# A Minibinder for a Bacterial Monooxygenase

A tryptophan near the start of the target chain marks one edge of this binding site, a largely helical surface where aromatic side chains mix with arginines. The target is an antibiotic biosynthesis monooxygenase from Pseudonocardiaceae, or possibly one domain of it, and the binder is a 63-residue miniprotein. All structures and effects on binding described here come from computation, not experiment.

Target sequence: MGWPETHRYYAALREIENTLDRTERLPWHAGYQAIFGDRHTLLLALWRRWEIMVQAQGDDVTAAELAAAHPGLVRVLRAHATELAPLRFTDPVGEFAWGGAA

Starting binder: LEEILRILREMLRALYRAIRRMERYRRRKGPANDTEEDREIMKNLQDAYDDVEAIYDAVQRLA

Folding the sequences together gives this model.
């Protein structure tokens, strides 16, 4: 993937996160389908974005502060926890407050 | 590659902190005092974070 395509990919993830702060539903249209392929892949990309953020912050930001700063992202990840469950077994920050989803 | 990943995590942490401080600054000023320059600085900080995240992902695939 070239750099212009990479910029579009990560810009789309940020745009989606900003939209999720205002809506409960995961936005989806032909543009996102072209970038991510399907809804499941988009959810995995959003999870990966959150995972990297958590890894980078370490102890600098409390779990509550980080979640409060990214309410839409956390809400959608919690809402799809069952679909994301296989990835949670590899989550090094499994004690992060994910709202107690099973 | 572990050292590169550690450096990239430090960069993400610093950029995140800068973004958060810029958000606080803009909130304290209020929406009536928000300028085009403020919006451009925030966009550039966010673009930088996203670029470093992309590099982090790419390097991690090599490891």
């Amino acid at each position: 993937m070239g750099w212009p395509e990479t910029h579009r990919y990560y810009a789309a993830l940020r745009e989606i996160e900003n939209t999720l702060d205002r809506t409960e539903r995961l936005p989806w249209h032909a543009g996102y389908q072209a970038i991510f392929g399907d809804r499941h892949t988009l959810l995995l990309a959003l999870w990966r974005r959150w995972e990297i953020m958590v890894q980078a912050q370490g102890d600098d930001v409390t779990a509550a502060e980080l979640a409060a700063a990214h309410p839409g992202l956390v809400r959608v990840l919690r809402a799809h926890a069952t679909e994301l469950a296989p990835l949670r077994f590899t989550d090094p920050v499994g004690e992060f407050a994910w709202g107690g989803a099973a | 590659l572990e050292e590169i990943l550690r450096i990239l995590r430090e960069m993400l942490r610093a950029l995140y902190r800068a973004i958060r401080r810029m958000e606080r600054y803009r909130r304290r000023k209020g929406p009536a005092n928000d300028t085009e320059e403020d919006r451009e600085i925030m966009k550039n900080l966010q673009d930088a974070y996203d670029d470093v995240e992309a590099i982090y992902d790419a390097v991690q695939r090599l490891a």

Binder helix 1 lies against target Ala56, Gln57 and Leu66 and the loop residues Asp60 and His70. Binder helix 2 crosses target Trp3, Tyr10 and Ile52 and presents acidic side chains to target Arg14, Arg48 and Arg49. Substitutions are always in the binder, and each variant is made from and compared with the working design, the best one so far.

## Helix 2 and the aromatic side chain of helix 1

Tyr49→Glu/Asp50→Glu scores far below the starting design. In that design, binder Asp50 forms salt bridges with both target Arg14 and Arg49, while binder Tyr49 only grazes target Arg14 and Met53. The variant has no reliable predicted pose, so its contacts cannot be read. The longer acid may fit poorly between the arginines, or losing the tyrosine may unsettle the binder.

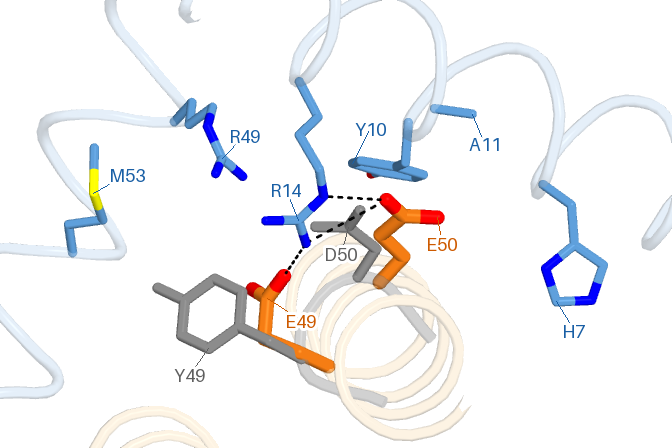
Tyr49→Glu/Asp50→Glu near target Arg14, Arg49 and Met53, with old side chains in gray, new ones in orange and target residues in blue. Here and below, any dashes link polar atoms that lie close in one sampled model; only those that persist from model to model count as bonds in the text.

Tyr16→Trp/Gln46→Glu ranks higher and becomes the working design. Binder Tyr16 lay against target Gln57, Leu66 and His70. The larger tryptophan still hydrogen-bonds to His70, and its packing extends to target Val61 and Ala69. Binder Glu46 rests on target Arg14 as the glutamine did, but its charge adds a salt bridge. Either gain could account for the improvement.

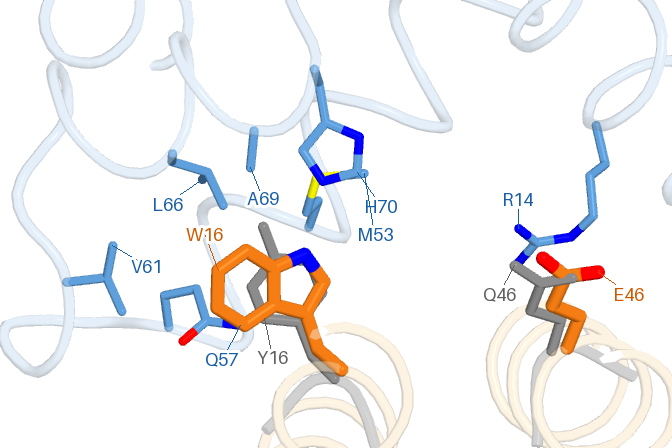
Tyr16→Trp/Gln46→Glu with target Arg14, Gln57, Val61, Leu66, Ala69 and His70.

With Glu46→Met/Asp50→Pro, the binder is much less likely to bind, by the model. No dependable pose emerges. The pair removes both acids that bridged to target Arg14, one of which also served target Arg49. Proline also lacks the backbone NH needed within a helix, so the fold itself may suffer.

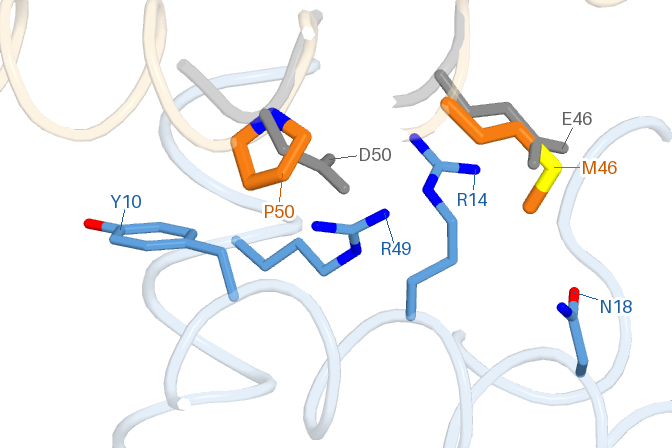
Glu46→Met/Asp50→Pro laid onto the earlier design's pose, near target Tyr10, Arg14 and Arg49.

## Positions away from the contact surface

Glu10→Leu/Met42→Gln outperforms the working design in silico, and both substitutions are carried forward. Neither position, in helix 1 and helix 2 respectively, makes steady contact with the target before or after. Elsewhere, binder Asp57 gains packing against target Arg48, its salt-bridge partner. An indirect effect on the binder's helices is possible, but the contacts offer little explanation.

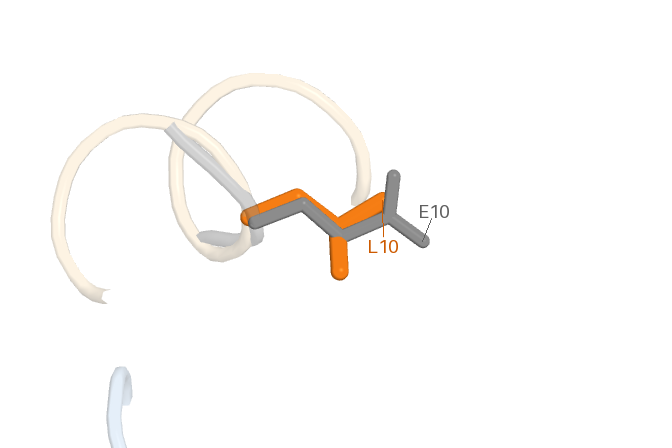
Glu10→Leu, with no target residue close enough to be drawn.

Ala58→Phe scores above the working design and is kept too. Neither side chain at this helix 2 position touches the target consistently, although binder Asp50 now packs against target Tyr10. The gain belongs to this single substitution and appears indirect. Perhaps the ring improves packing within the binder.

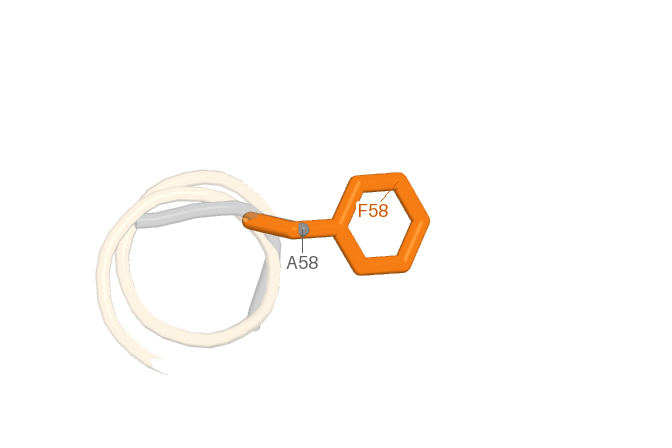
Ala58→Phe, with no target residue near enough to show.

## Around target Ala56 and Ile52

Arg9→Leu/Arg17→Tyr ranks lower. Binder Leu9 retains the arginine's contact with target Ala56 and adds target Gln55, while binder Tyr17 trades a salt bridge with target Asp60 for a hydrogen bond and packing. Binder Arg13 gains contact with Ala56 as binder Leu12 loses it, and binder Trp16 no longer packs on target Ala69 or His70. The lost charge pair and looser packing along helix 1 may outweigh the additions.

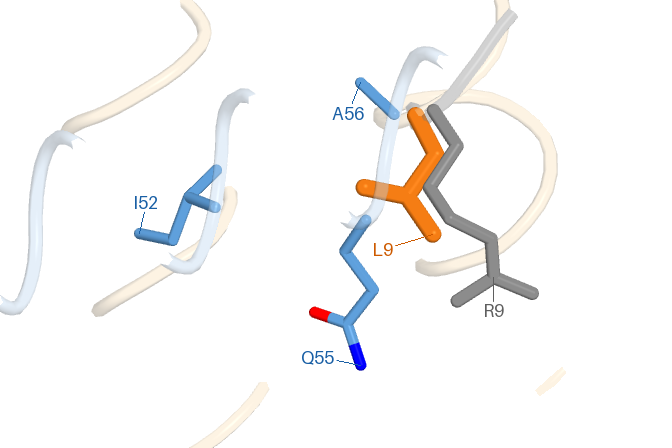
Arg9→Leu beside target Ile52, Gln55 and Ala56.

Leu12→Ile/Tyr49→Leu underperforms by a wide margin in silico. The local changes look small: binder Ile12 still meets target Ala56, and binder Leu49 brushes target Arg14 but no longer Met53. Farther away, binder Arg13 loses its hydrogen bond to the Ala56 backbone, binder Trp16 its packing on target His70, and binder Glu46 its salt bridge to Arg14. Losses on both helices suggest that these side chains help position the binder as a whole.

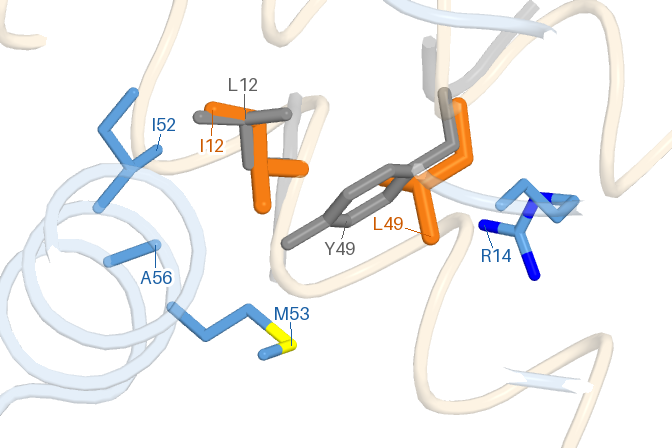
Leu12→Ile/Tyr49→Leu with target Arg14, Ile52, Met53 and Ala56.

Arg9→Leu/Glu53→Phe scores far below the working design. Binder Glu53 did two jobs, packing on target Tyr10 and Ile52 while pairing with target Arg49. Phenylalanine touches all three but cannot form the salt bridge. Binder Leu9 again reaches target Gln55, binder Leu12 again leaves target Ala56, and binder Asp57 loses packing on target Arg48 and Ile52. The missing charge is a plausible cause, though the two substitutions cannot be separated.

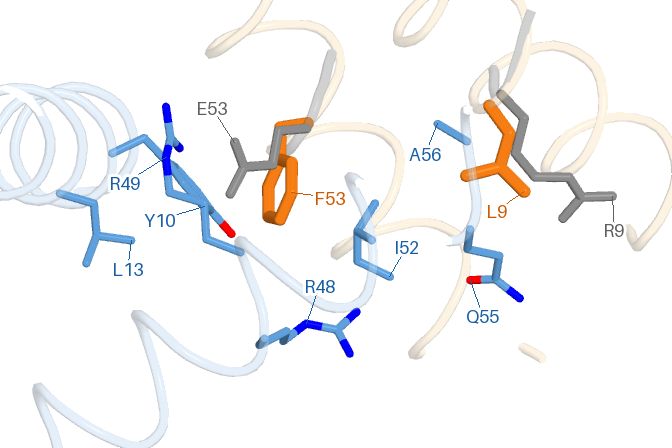
Arg9→Leu/Glu53→Phe among target Tyr10, Arg49, Ile52, Gln55 and Ala56.

Leu12→Ile alone makes the design less likely to bind, by the model. Both isomers pack on target Ala56, so the contacts do not explain the drop. Isoleucine branches closer to the backbone and may suit the helix less well. The decline is smaller than when Tyr49→Leu accompanied it, suggesting that the binder's tyrosine matters despite its light contact.

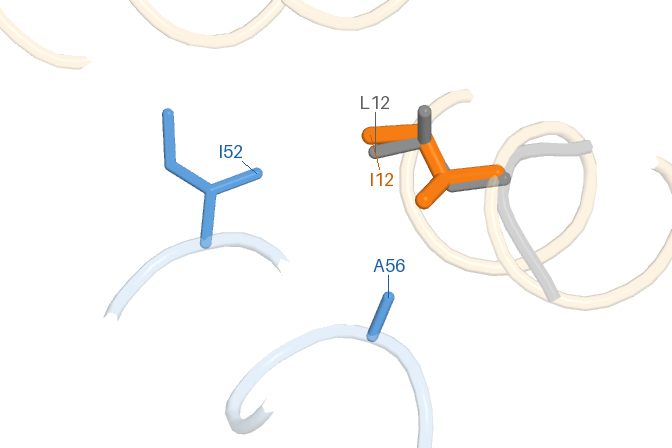
Leu12→Ile next to target Ile52 and Ala56.

## The target's His70 patch and its arginines

Trp16→Tyr/Asp47→Asn ranks below the working design. Binder Tyr16 keeps the hydrogen bond to target His70 but gives up target Val61 and Ala69. In helix 2, binder Asp47 only skimmed target His7, and the asparagine has no steady partner. Binder Asp57 also loses its hydrogen bond to target Tyr10 and its packing on target Arg48. The smaller ring is a reasonable suspect, but is not isolated here.

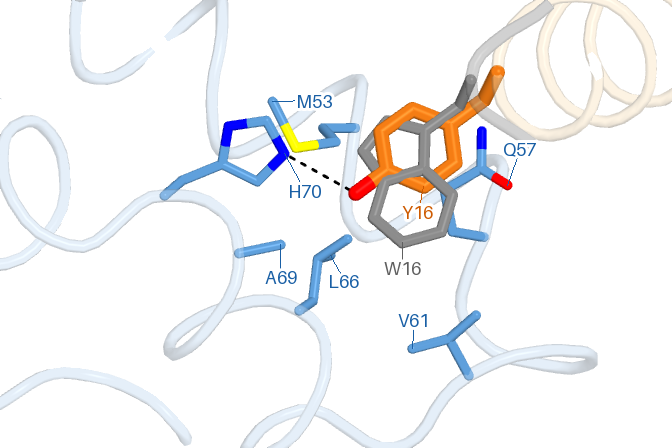
Trp16→Tyr facing target Gln57, Val61, Leu66, Ala69 and His70.

For Gln60→Trp, the model finds binding much less likely. Near the end of helix 2, binder Gln60 hydrogen-bonds to target Arg48 and Gln55, whereas tryptophan merely packs on Arg48. Binder Asp50, Asp51 and Asp57 also lose packing on target Tyr10, Trp3 and Arg48, respectively. The bulky ring apparently cannot replace the amide's polar contacts and may displace the helix.

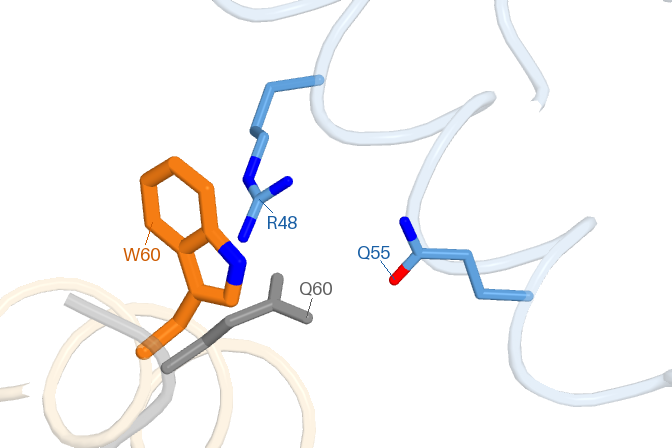
Gln60→Trp beside target Arg48 and Gln55.

Trp16→Tyr/Glu53→Asp ranks far lower. The binder adopts a different pose, with its Tyr16 leaving the His70 patch for target Tyr10, Arg49, Ile52, Met53 and Ala56. Binder Asp53 pairs with target Arg48 instead of Arg49 and packs on target Tyr9. Since tyrosine at position 16 has held the original pose before, the shortened acid is the likelier cause of the move.

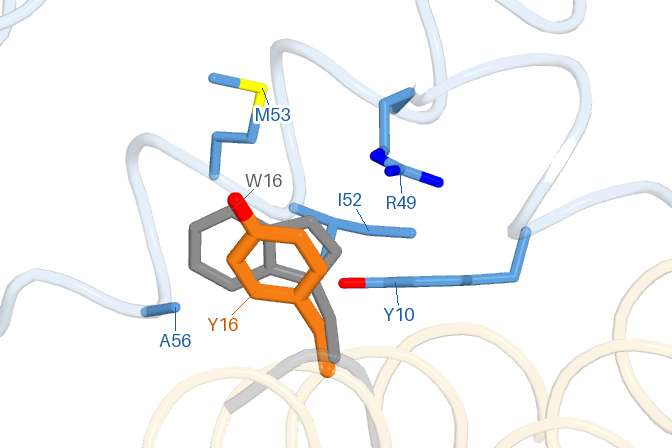
Trp16→Tyr with the old binder laid onto the new pose, near target Tyr10, Arg49, Ile52, Met53 and Ala56.

Trp16→Tyr/Glu46→Gln, which restores two starting residues, underperforms in silico. Binder Tyr16 again misses target Val61 and Ala69, and binder Gln46 touches target Arg14 without a salt bridge. Binder Arg13 gains a salt bridge to target Asp59, and the backbone of binder Leu12 a hydrogen bond to target Gln57, but these apparently do not compensate. The result supports the tryptophan and glutamate as a pair.

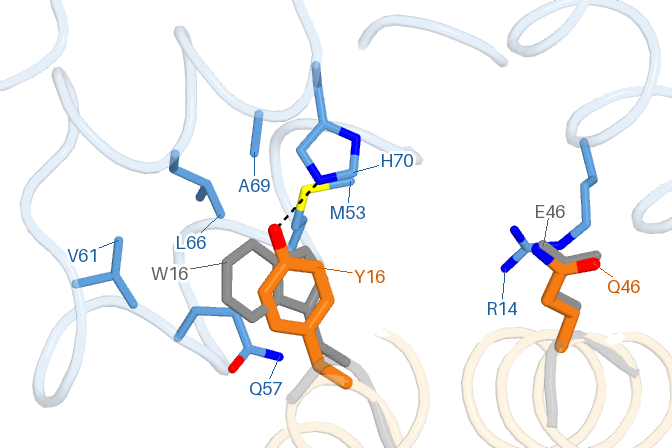
Trp16→Tyr/Glu46→Gln with target Arg14, Val61, Leu66, Ala69 and His70.

Asp50→Asn/Asp51→Glu scores far below the working design. Binder Asn50 hydrogen-bonds to target Arg49 and the backbone of target Tyr10, but both of the aspartate's salt bridges are gone. Binder Glu51 keeps the hydrogen bond to target His7 and packs there instead of on target Trp3. Asparagine has nearly the shape of aspartate, so lost charge is a likely contributor, though the longer neighbour may share the cost.

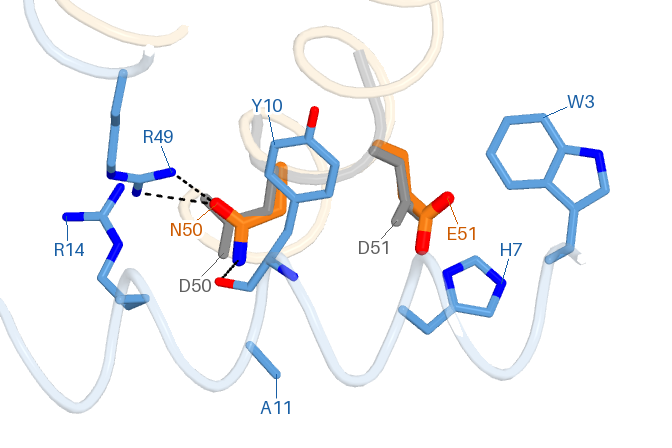
Asp50→Asn/Asp51→Glu among target Trp3, His7, Tyr10, Arg14 and Arg49.

Asp51→Leu/Glu53→Asp underperforms heavily in silico. The model cannot place this binder with confidence. Leucine cannot make the hydrogen bond that binder Asp51 made to target His7, and aspartate has less reach than binder Glu53 toward target Arg49. Both variants carrying Asp53 fail to retain the pose, which hints that length matters alongside charge.

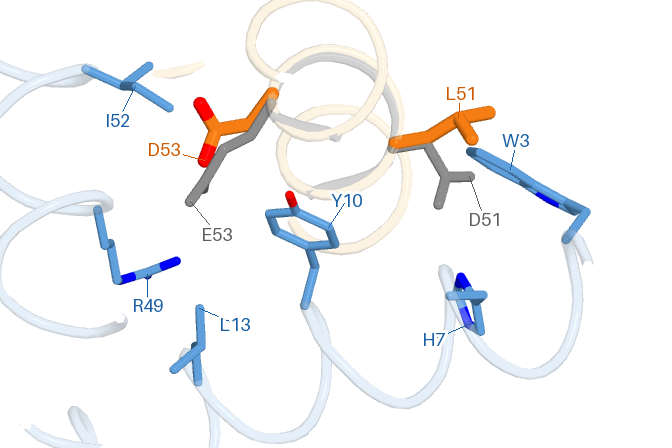
Asp51→Leu/Glu53→Asp laid onto the earlier design's pose, near target Trp3, His7, Tyr10, Arg49 and Ile52.

Trp16→Val ranks lower. Valine touches only target Gln57, giving up Val61, Leu66, Ala69 and His70, including the hydrogen bond. Binder Arg20 also loses contact with Ala69. This single substitution isolates the advantage of tryptophan over valine, probably because a small side chain cannot span the patch.

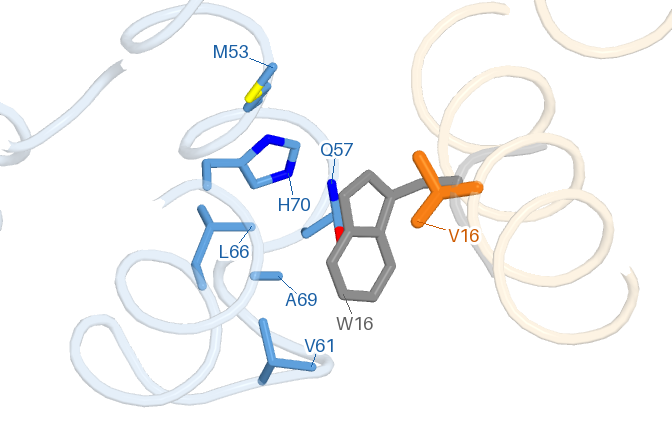
Trp16→Val facing target Gln57, Val61, Leu66, Ala69 and His70.

## What the target asks of a binder

The best design carries Glu10→Leu/Tyr16→Trp/Met42→Gln/Gln46→Glu/Ala58→Phe. It ranks far above the start, with a confidently predicted interface.

Final binder: LEEILRILRLMLRALWRAIRRMERYRRRKGPANDTEEDREIQKNLEDAYDDVEAIYDFVQRLA

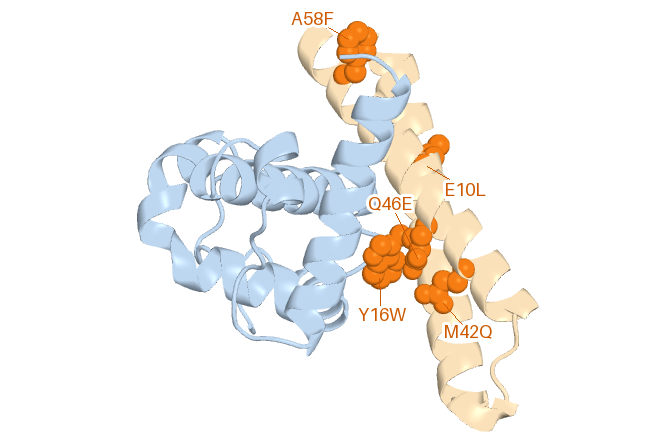
The whole final complex, with the target pale blue, the binder pale orange and side chains that differ from the start as orange spheres.

On helix 1, the predictions favor a large aromatic at position 16, with tryptophan covering the target's Val61, Leu66 and Ala69 and hydrogen-bonding to its His70. They prefer leucine to isoleucine at position 12, against target Ala56. Binder Arg13 and Arg17 supply polar contacts to the Ala56 backbone and target Asp60.

On helix 2, they favor acids of suitable length: binder Glu46 for target Arg14, binder Asp50 for target Arg14 and Arg49, and binder Glu53 for target Arg49. Binder Asp51 meets target His7 and Trp3, binder Asp57 meets target Arg48 and Tyr10, and binder Gln60 hydrogen-bonds to target Arg48 and Gln55. Much of the evidence for the acids comes from paired substitutions, and Asp57 is never varied.

Away from the contact surface, the predictions favor binder Phe58 and the Leu10/Gln42 pair. They argue against neutralizing or resizing the interface acids, placing proline in helix 2, replacing binder Tyr49, shrinking position 16, or putting a bulky ring at position 60.